Changing a minibinder against a bacterial DUF3291 domain-containing protein

The starting design is an 83-residue minibinder that lays two helices and the edge of a sheet against a mostly helical patch on its target, a bacterial DUF3291 domain-containing protein. All structures and outcomes here are computed predictions, and none has been tested by experiment.

Target sequence: MTLEEMNLPYRQDYCLAQINIALMKAPIDDPIMAEFAAALNEVNSVADHSPGFVWRLQTASGNATNIRVYPDPRMLVNLSIWQSVEQLKSYVYKSLHGEFFIRRRNWFEKYQGEHFAMWWIPTGYLPTVEEGKAKLEHLTLCGDSPECFTFAKPWPPPLVERHNNSSAPERI

Starting design: QKSFSLFELLSGDEEGEVELPKDEYQSFLEFAKFLGLDVDPDAEPEVSDEWIPFNLIEDRFRMKHVRDEDGEIVLVVRKLKAN

Computed backbone of the complex, before any changes:
């Protein structure tokens, strides 16, 4: 109970990185995609103002639709940083992001591989899309682990400190 | 009870119900599984009078498969009154 006595937010050494991918049925400017494309600013604005949001990958356009890291140009890639699994989950559940996930067959092809991964990063570190792609590949090969995971089996952040000194006395 | 879309029911504060036809309930169960609920979206639905609780963010939700008035299997999602 040593670090608790200092009343520090001891979990702030790490933030949660998240990548998700989706194969669009057509290019973002195609009429089939119009409802999704029209919602992007609102979905991103809700994320930007959500508890626990830290950062998201975007170009000058304000979104990530121009990011190209997969051979198929219809592969949409999203990368973001959050303070916790629970805060990201709440955003996904309560926002238009969740509605678009539920209705995703309107705009996105069925994808066979892993499409969503989370992993802990040191606070202040900015992940790359290539790093996130490697996390999806690792998830496919190894499943949820301390390296990367999903909401089905989340892993806690690495603990740097608080009780590495397990000699702290019991307290009543 | 009021008529809701699924998203209005999930995101709002009011009690209510929604009936989801097959293509919609499969998408919903995929979403629930994505958020960590232990469900199988591909399993054959089993009609039941028993409400199944589910807790994605809050514990106000229940669901069950029923037959509708046309004989099709649907998923009923219910949000209970807040305390």
């Amino acid at each position: 109970m040593t670090l608790e006595e200092m009343n520090l937010p001891y979990r702030q050494d790490y933030c949660l990185a998240q990548i998700n991918i989706a194969l669009m049925k057509a290019p973002i400017d195609d009429p089939i995609m119009a409802e999704f494309a029209a919602a992007l600013n609102e979905v991103n604005s809700v994320a930007d103002h959500s508890p626990g949001f830290v950062w998201r990958l975007q170009t000058a356009s304000g979104n990530a639709t121009n990011i190209r890291v997969y051979p198929d140009p219809r592969m949409l890639v999203n990368l973001s940083i959050w303070q916790s699994v629970e805060q990201l989950k709440s955003y996904v559940y309560k926002s238009l992001h969740g509605e678009f996930f539920i209705r995703r067959r309107n705009w996105f092809e069925k994808y066979q591989g892993e499409h969503f991964a989370m992993w802990w990063i040191p606070t202040g570190y900015l992940p790359t899309v290539e790093e996130g792609k490697a996390k999806l590949e690792h998830l496919t090969l190894c499943g949820d682990s301390p390296e990367c995971f999903t909401f089905a089996k989340p892993w806690p952040p690495p603990l740097v400190e608080r009780h590495n000194n397990s000699s702290a006395p019991e307290r009543i | 009870q009021k008529s809701f879309s699924l998203f209005e029911l999930l995101s709002g504060d009011e009690e209510g119900e929604v009936e989801l036809p097959k293509d919609e309930y499969q998408s919903f169960l995929e979403f629930a599984k994505f958020l960590g609920l232990d469900v199988d979206p591909d399993a054959e639905p089993e009609v039941s009078d028993e409400w199944i609780p589910f807790n994605l963010i809050e514990d106000r939700f229940r669901m069950k498969h029923v037959r509708d008035e046309d004989g099709e299997i649907v998923l009923v999602v219910r949000k209970l009154k807040a305390n």

From the binder's first helix, Leu6, Phe7 and Leu10 rest on the target between Tyr93 and Ile102. The second helix sets Phe31, Phe34 and Leu35 against a largely nonpolar surface, with Glu30 pairing with the target's Arg104. The binder's Leu56, Ile57 and Phe61 gather around Tyr93. Every residue mentioned with a number above 83 belongs to the target, and the rest belong to the binder. Each trial modifies the best design so far, the incumbent, and is judged against it.

Trial 1 puts alanine in place of Leu6 and histidine in place of Phe31, and is predicted to weaken binding. In the incumbent, both residues touch the target's Ile102, with Phe31 also lying against Gly98 and Phe101. The variant has no reliable pose. Shortening one side chain and making its neighbor more polar may leave Ile102 poorly covered, though this trial cannot separate the two effects.

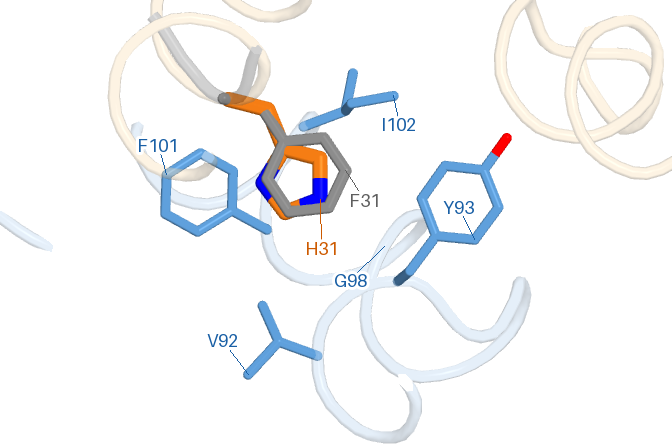
Histidine in place of Phe31 near the target's Gly98, Phe101 and Ile102, with the old side chain gray, the new one orange and target residues blue. Dashes in these pictures mark polar contacts in a single prediction; the discussion ignores those that don't recur across predictions.

Trial 2 brings lysine in place of Glu30 and serine in place of Gly36. The pair is predicted to be harmful. Glu30 forms a salt bridge with Arg104, while Gly36, in a loop, only grazes Phe151 and Ala152. The variant cannot be placed with confidence. Lysine would set a positive charge beside an arginine, and serine may restrict the loop, so either could be responsible.

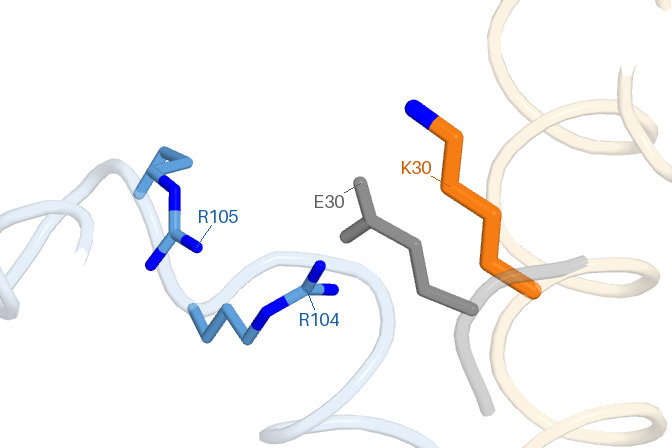
Lysine in place of Glu30, with the target's Arg104 and Arg105.

In trial 3, threonine in place of Phe7 and leucine in place of Phe31 are predicted to be harmless, with no real gain. The binder shifts. Where Phe7 lay on Ser95, Leu96 and Glu99, threonine touches His97 and hydrogen-bonds to its backbone. Leu31 keeps Phe101 and reaches Leu96 but leaves Gly98 and Ile102, and the Phe34–Phe101 and Phe61–Tyr93 contacts lapse. The new arrangement seems an even trade, and the incumbent stays.

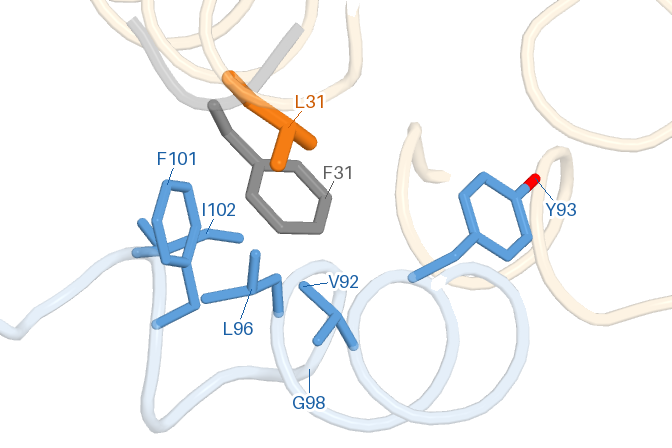
Leucine in place of Phe31, with the target's Leu96, Gly98, Phe101 and Ile102.

Trial 4, aspartate in place of Glu30 with glutamine in place of Phe34, is predicted to weaken binding. No dependable pose emerges. Aspartate keeps the charge that suited Arg104 but has less reach. Phe34 sits among the target's Phe101, Phe116 and Phe151, and a polar amide is probably a poor substitute in such aromatic company.

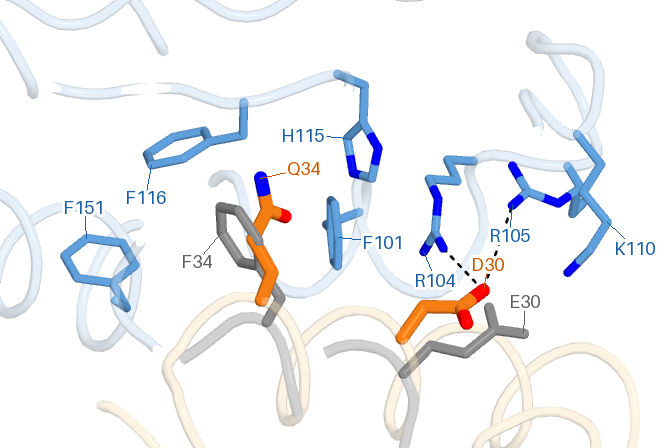
Glutamine in place of Phe34 and aspartate in place of Glu30, with the target's Phe101, Arg104, Phe116 and Phe151.

Trial 5 has phenylalanine in place of Leu35 and leucine in place of Ile57, and predicted binding is essentially unchanged. Phe35 covers the same Lys89, Val92, Tyr93 and Phe151 as the leucine, but without its backbone hydrogen bond to Lys89. Leu57 retains Lys89 and Tyr93 and drops Ser90. The first helix gains some packing, while Phe31 and Phe61 lose some. These nonpolar exchanges appear to balance out, and neither is kept.

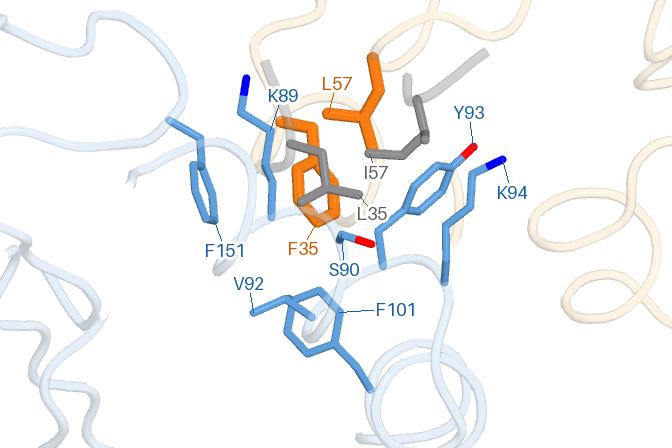
Phenylalanine in place of Leu35 and leucine in place of Ile57, with the target's Lys89, Val92, Tyr93 and Phe151.

Trial 6 introduces aspartate in place of Ser27 and isoleucine in place of Leu56. Together they are predicted to strengthen binding. Ser27, on the second helix, rested on Ile102, whereas aspartate makes a backbone hydrogen bond with Arg104 and brings negative charge to a basic part of the target. Ile56 gives up the leucine's packing on Tyr93 and just brushes Lys89. Elsewhere Phe7 gains Gly98 and Ile102, and Ser11 meets Lys94, while Phe31 leaves Gly98 and Phe61 leaves Tyr93. The aspartate is the easier change to rationalize, but it is not tested alone. Both pass into the new incumbent.

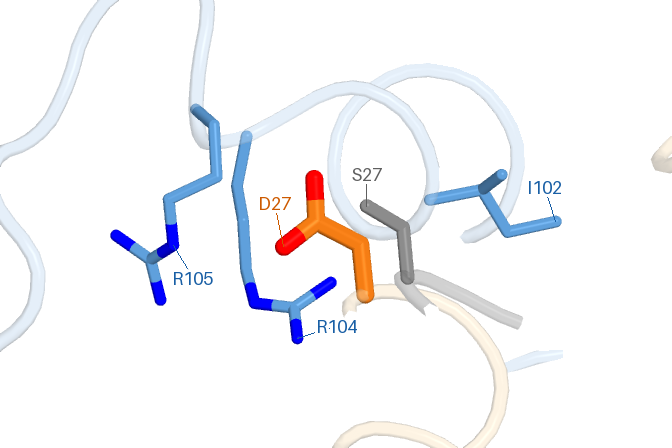
Aspartate in place of Ser27, with the target's Ile102, Arg104 and Arg105.

With tryptophan in place of Ile56 and glutamine in place of Glu58, trial 7 is predicted to be harmful. Neither new residue holds a steady contact with the target. The large ring finds nothing to replace the isoleucine's light touch on Lys89, and the neutral glutamine cannot make the salt bridge that Glu58, in the adjoining loop, had with Lys94. That lost pairing is a plausible cost.

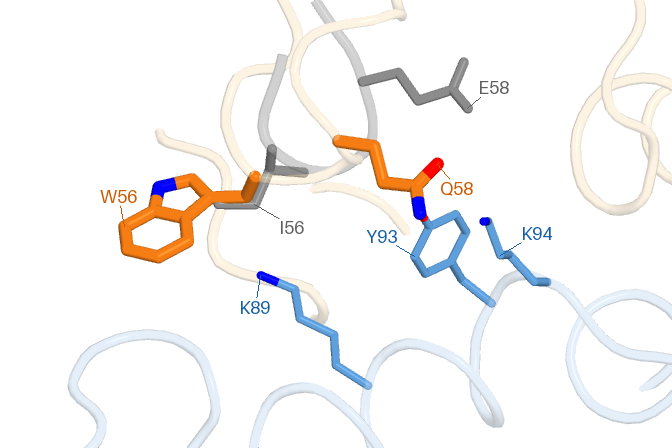
Glutamine in place of Glu58 and tryptophan in place of Ile56, with the target's Lys89, Tyr93 and Lys94.

Trial 8 places arginine in place of Glu30 and serine in place of Phe34, and is predicted to weaken binding severely. In this incumbent Glu30 pairs with both Arg104 and Lys110, and Phe34 still nestles among the target's phenylalanines. The variant's placement is uncertain. As in trials 2 and 4, the likely trouble is a positive charge facing basic residues, the loss of an aromatic anchor, or both.

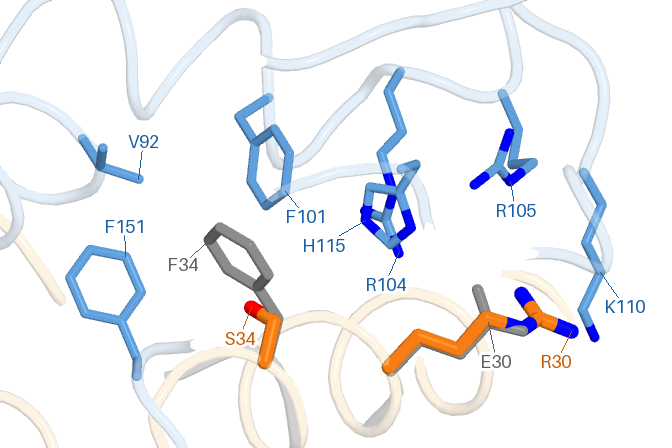
Serine in place of Phe34 and arginine in place of Glu30, laid onto the earlier design's pose, with the target's Phe101, Arg104, Lys110 and Phe151.

Trial 9 tries proline in place of Leu37 and phenylalanine in place of His65. The prediction is weaker binding. Neither the loop residue Leu37 nor His65, on the third strand, steadily touches the target, yet the variant has no trustworthy pose. The contacts do not explain this, though a disturbance of the binder's own fold is possible.

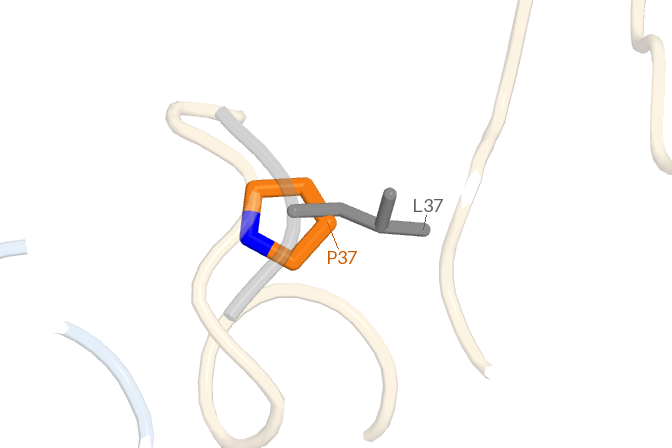
Proline in place of Leu37, with no target residue close enough to be drawn.

In trial 10, glutamate in place of Ile57 and asparagine in place of Asp59 are predicted to be helpful. Ile57 simply lay against Tyr93. Glutamate preserves that packing, adds Ser90 and hydrogen-bonds to the tyrosine. Asn59, on the third strand, also hydrogen-bonds to Tyr93, where aspartate had no lasting contact. Ile56 gains a backbone hydrogen bond to the same residue, and Phe34 reaches Val92. Tyrosine offers polar groups as well as a ring, and the pair seems to make use of both. This design becomes the incumbent.

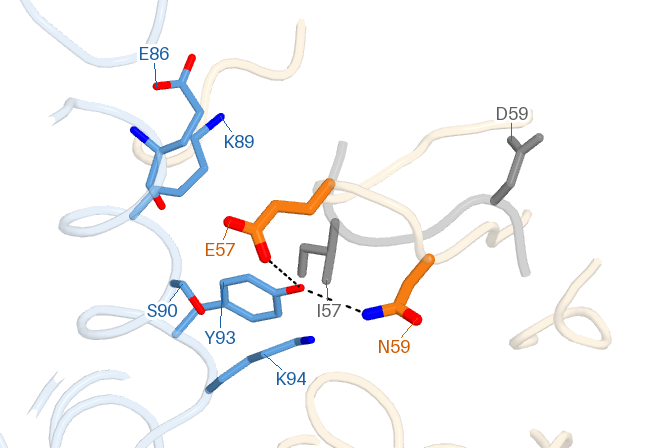
Glutamate in place of Ile57 and asparagine in place of Asp59, with the target's Lys89, Ser90, Tyr93 and Lys94.

Trial 11 returns to alanine in place of Leu6 and histidine in place of Phe31, now on the newer incumbent. This is predicted to be very harmful. Leu6 was still on Ile102, and Phe31 on Tyr93, Phe101 and Ile102. Once more the binder has no convincing placement, so the changes adopted since trial 1 do not rescue this combination.

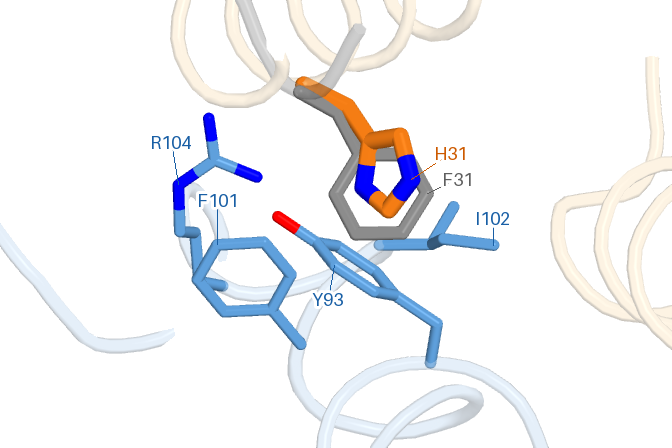
Histidine in place of Phe31, with the target's Tyr93, Phe101, Ile102 and Arg104.

Trial 12 combines alanine in place of Asp27 with phenylalanine in place of Leu35, and predicted binding weakens sharply. Asp27 had a backbone hydrogen bond with Arg104 and a salt bridge with Arg105, while alanine only skims the surface. Phe35 lies on Lys89, Val92 and Tyr93 but again lacks the hydrogen bond to Lys89. Phe7 and Ser11 come away from Lys94, and new links, including Glu30 to Arg105 and Asp42 to Lys110, do not compensate. Since Phe35 was tolerated in trial 5, suspicion falls on losing the aspartate, although the background differs.

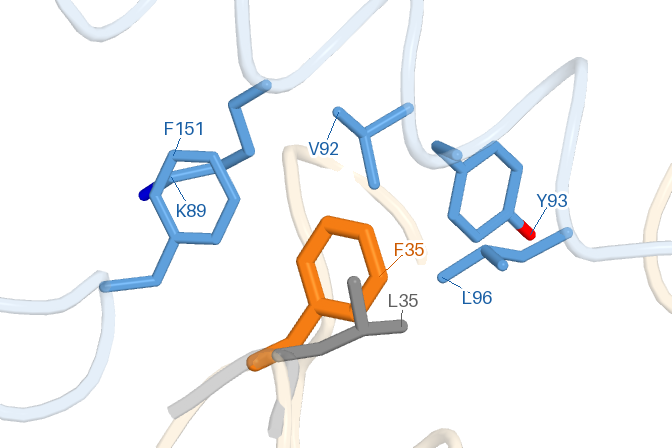
Phenylalanine in place of Leu35, with the target's Lys89, Val92, Tyr93 and Phe151.

Trial 13 pairs histidine in place of Phe31 with alanine in place of Leu37, and is predicted to strengthen binding greatly. Histidine keeps Phe101 and Ile102 and lets go of Tyr93. Ala37, like the leucine, makes no steady contact. Phe34 gains His115, and Leu35 and Glu57 settle against Lys89, while the Phe7–Ile102 contact, the Glu30–Arg104 salt bridge and the Ile56 hydrogen bond disappear. These exchanges do not readily account for so large a gain. They do leave a lesson: histidine at 31 is workable here, so trials 1 and 11 may have suffered from losing Leu6, or the histidine may need Ala37 with it. Both changes are carried forward.

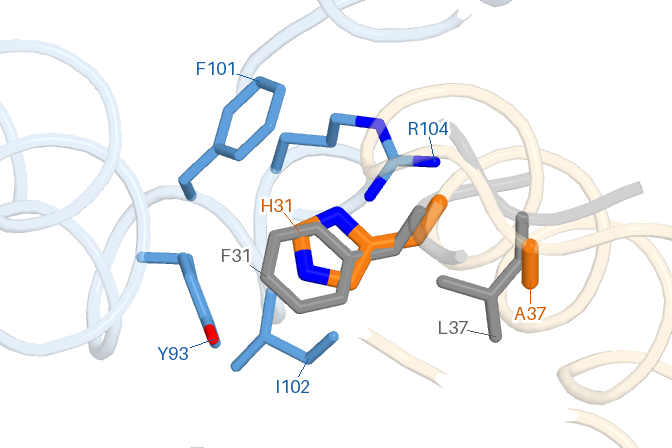
Histidine in place of Phe31 in the variant that also has alanine in place of Leu37, with the target's Tyr93, Phe101 and Ile102.

For trial 14, methionine in place of Leu35 and aspartate in place of Glu57, the prediction is much weaker binding. Methionine keeps the leucine's contacts and adds Phe151. Aspartate forms a salt bridge with Lys89 but loses the glutamate's packing and hydrogen bond with Tyr93 and its salt bridge with Lys94. Asp27 also loses its hydrogen bond with Arg104. The shorter acid looks the likelier problem, suggesting that reach matters as well as charge.

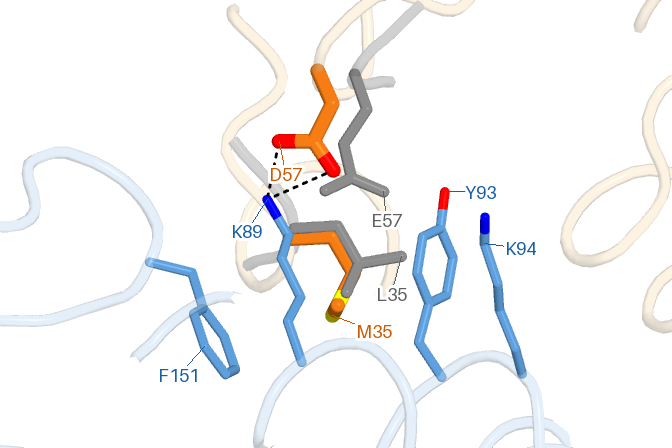
Methionine in place of Leu35 and aspartate in place of Glu57, with the target's Lys89, Tyr93, Lys94 and Phe151.

Trial 15, tyrosine in place of Phe7 and glutamate in place of His31, is predicted to do substantial harm. The pose moves. Phe7 lay along Lys94, Ser95, Gly98 and Glu99, whereas tyrosine sits on Lys89, Tyr93 and Lys94. Glu31 hydrogen-bonds to Tyr93 and pairs with Arg104, but it leaves Ile102, as does Leu6. Glu57 gains a salt bridge with Lys89 yet ends up near the like-charged Glu86. The new polar contacts apparently cannot repay that repulsion and the lost packing.

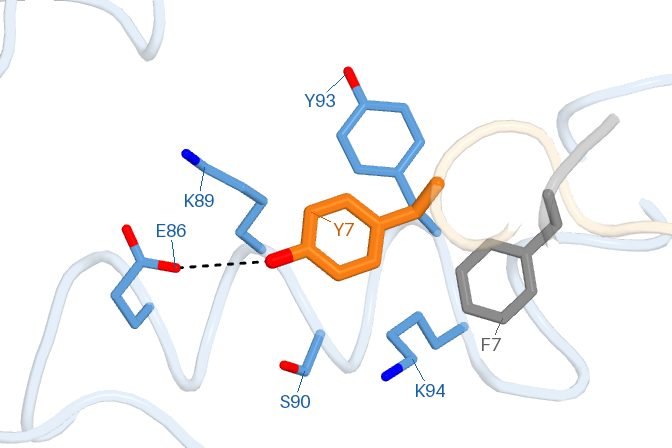
Tyrosine in place of Phe7, with the old binder laid onto the new pose and the target's Glu86, Lys89, Tyr93 and Lys94 drawn.

The best design is the one from trial 13, which has a confidently modelled interface and is predicted to bind far more strongly than the start. It carries Asp27, His31, Ala37, Ile56, Glu57 and Asn59.

Final design: QKSFSLFELLSGDEEGEVELPKDEYQDFLEHAKFLGADVDPDAEPEVSDEWIPFNIEENRFRMKHVRDEDGEIVLVVRKLKAN

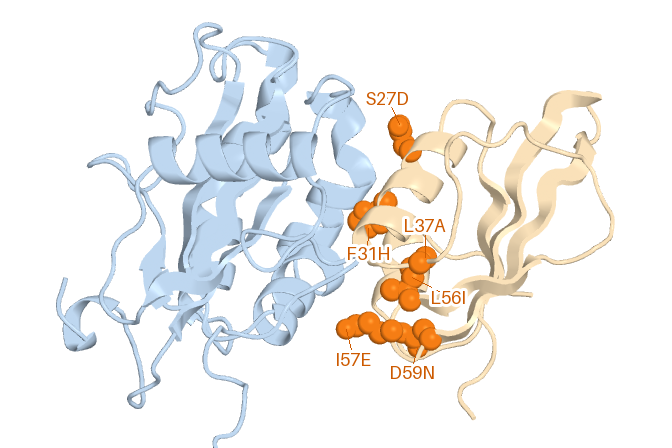
The whole final complex, with the target pale blue, the binder pale orange and the side chains that differ from the start as orange spheres.

The predictions favor a binder that packs closely on this target's nonpolar center and offers acids to its basic rim, with the caveat that every change was tested in a pair. For the packing, they favor leucine at 6 on Ile102, phenylalanine at 7 along Lys94 to Glu99, and phenylalanine at 34 among Phe101, Phe116 and Phe151. Leucine at 35 and isoleucine at 56 cover Tyr93, with the leucine also making a backbone hydrogen bond to Lys89. Histidine at 31 suits Phe101 and Ile102 when accompanied by Leu6 and Ala37. For the rim, they favor aspartate at 27 by Arg104 and Arg105, glutamate at 30 toward Lys110, and glutamate at 57, long enough to engage both Tyr93 and Lys94. The things to avoid are positive charge at 30, polar replacements at 34, shortening Leu6 or either glutamate, removing the acid at 27 or 58, and proline at 37.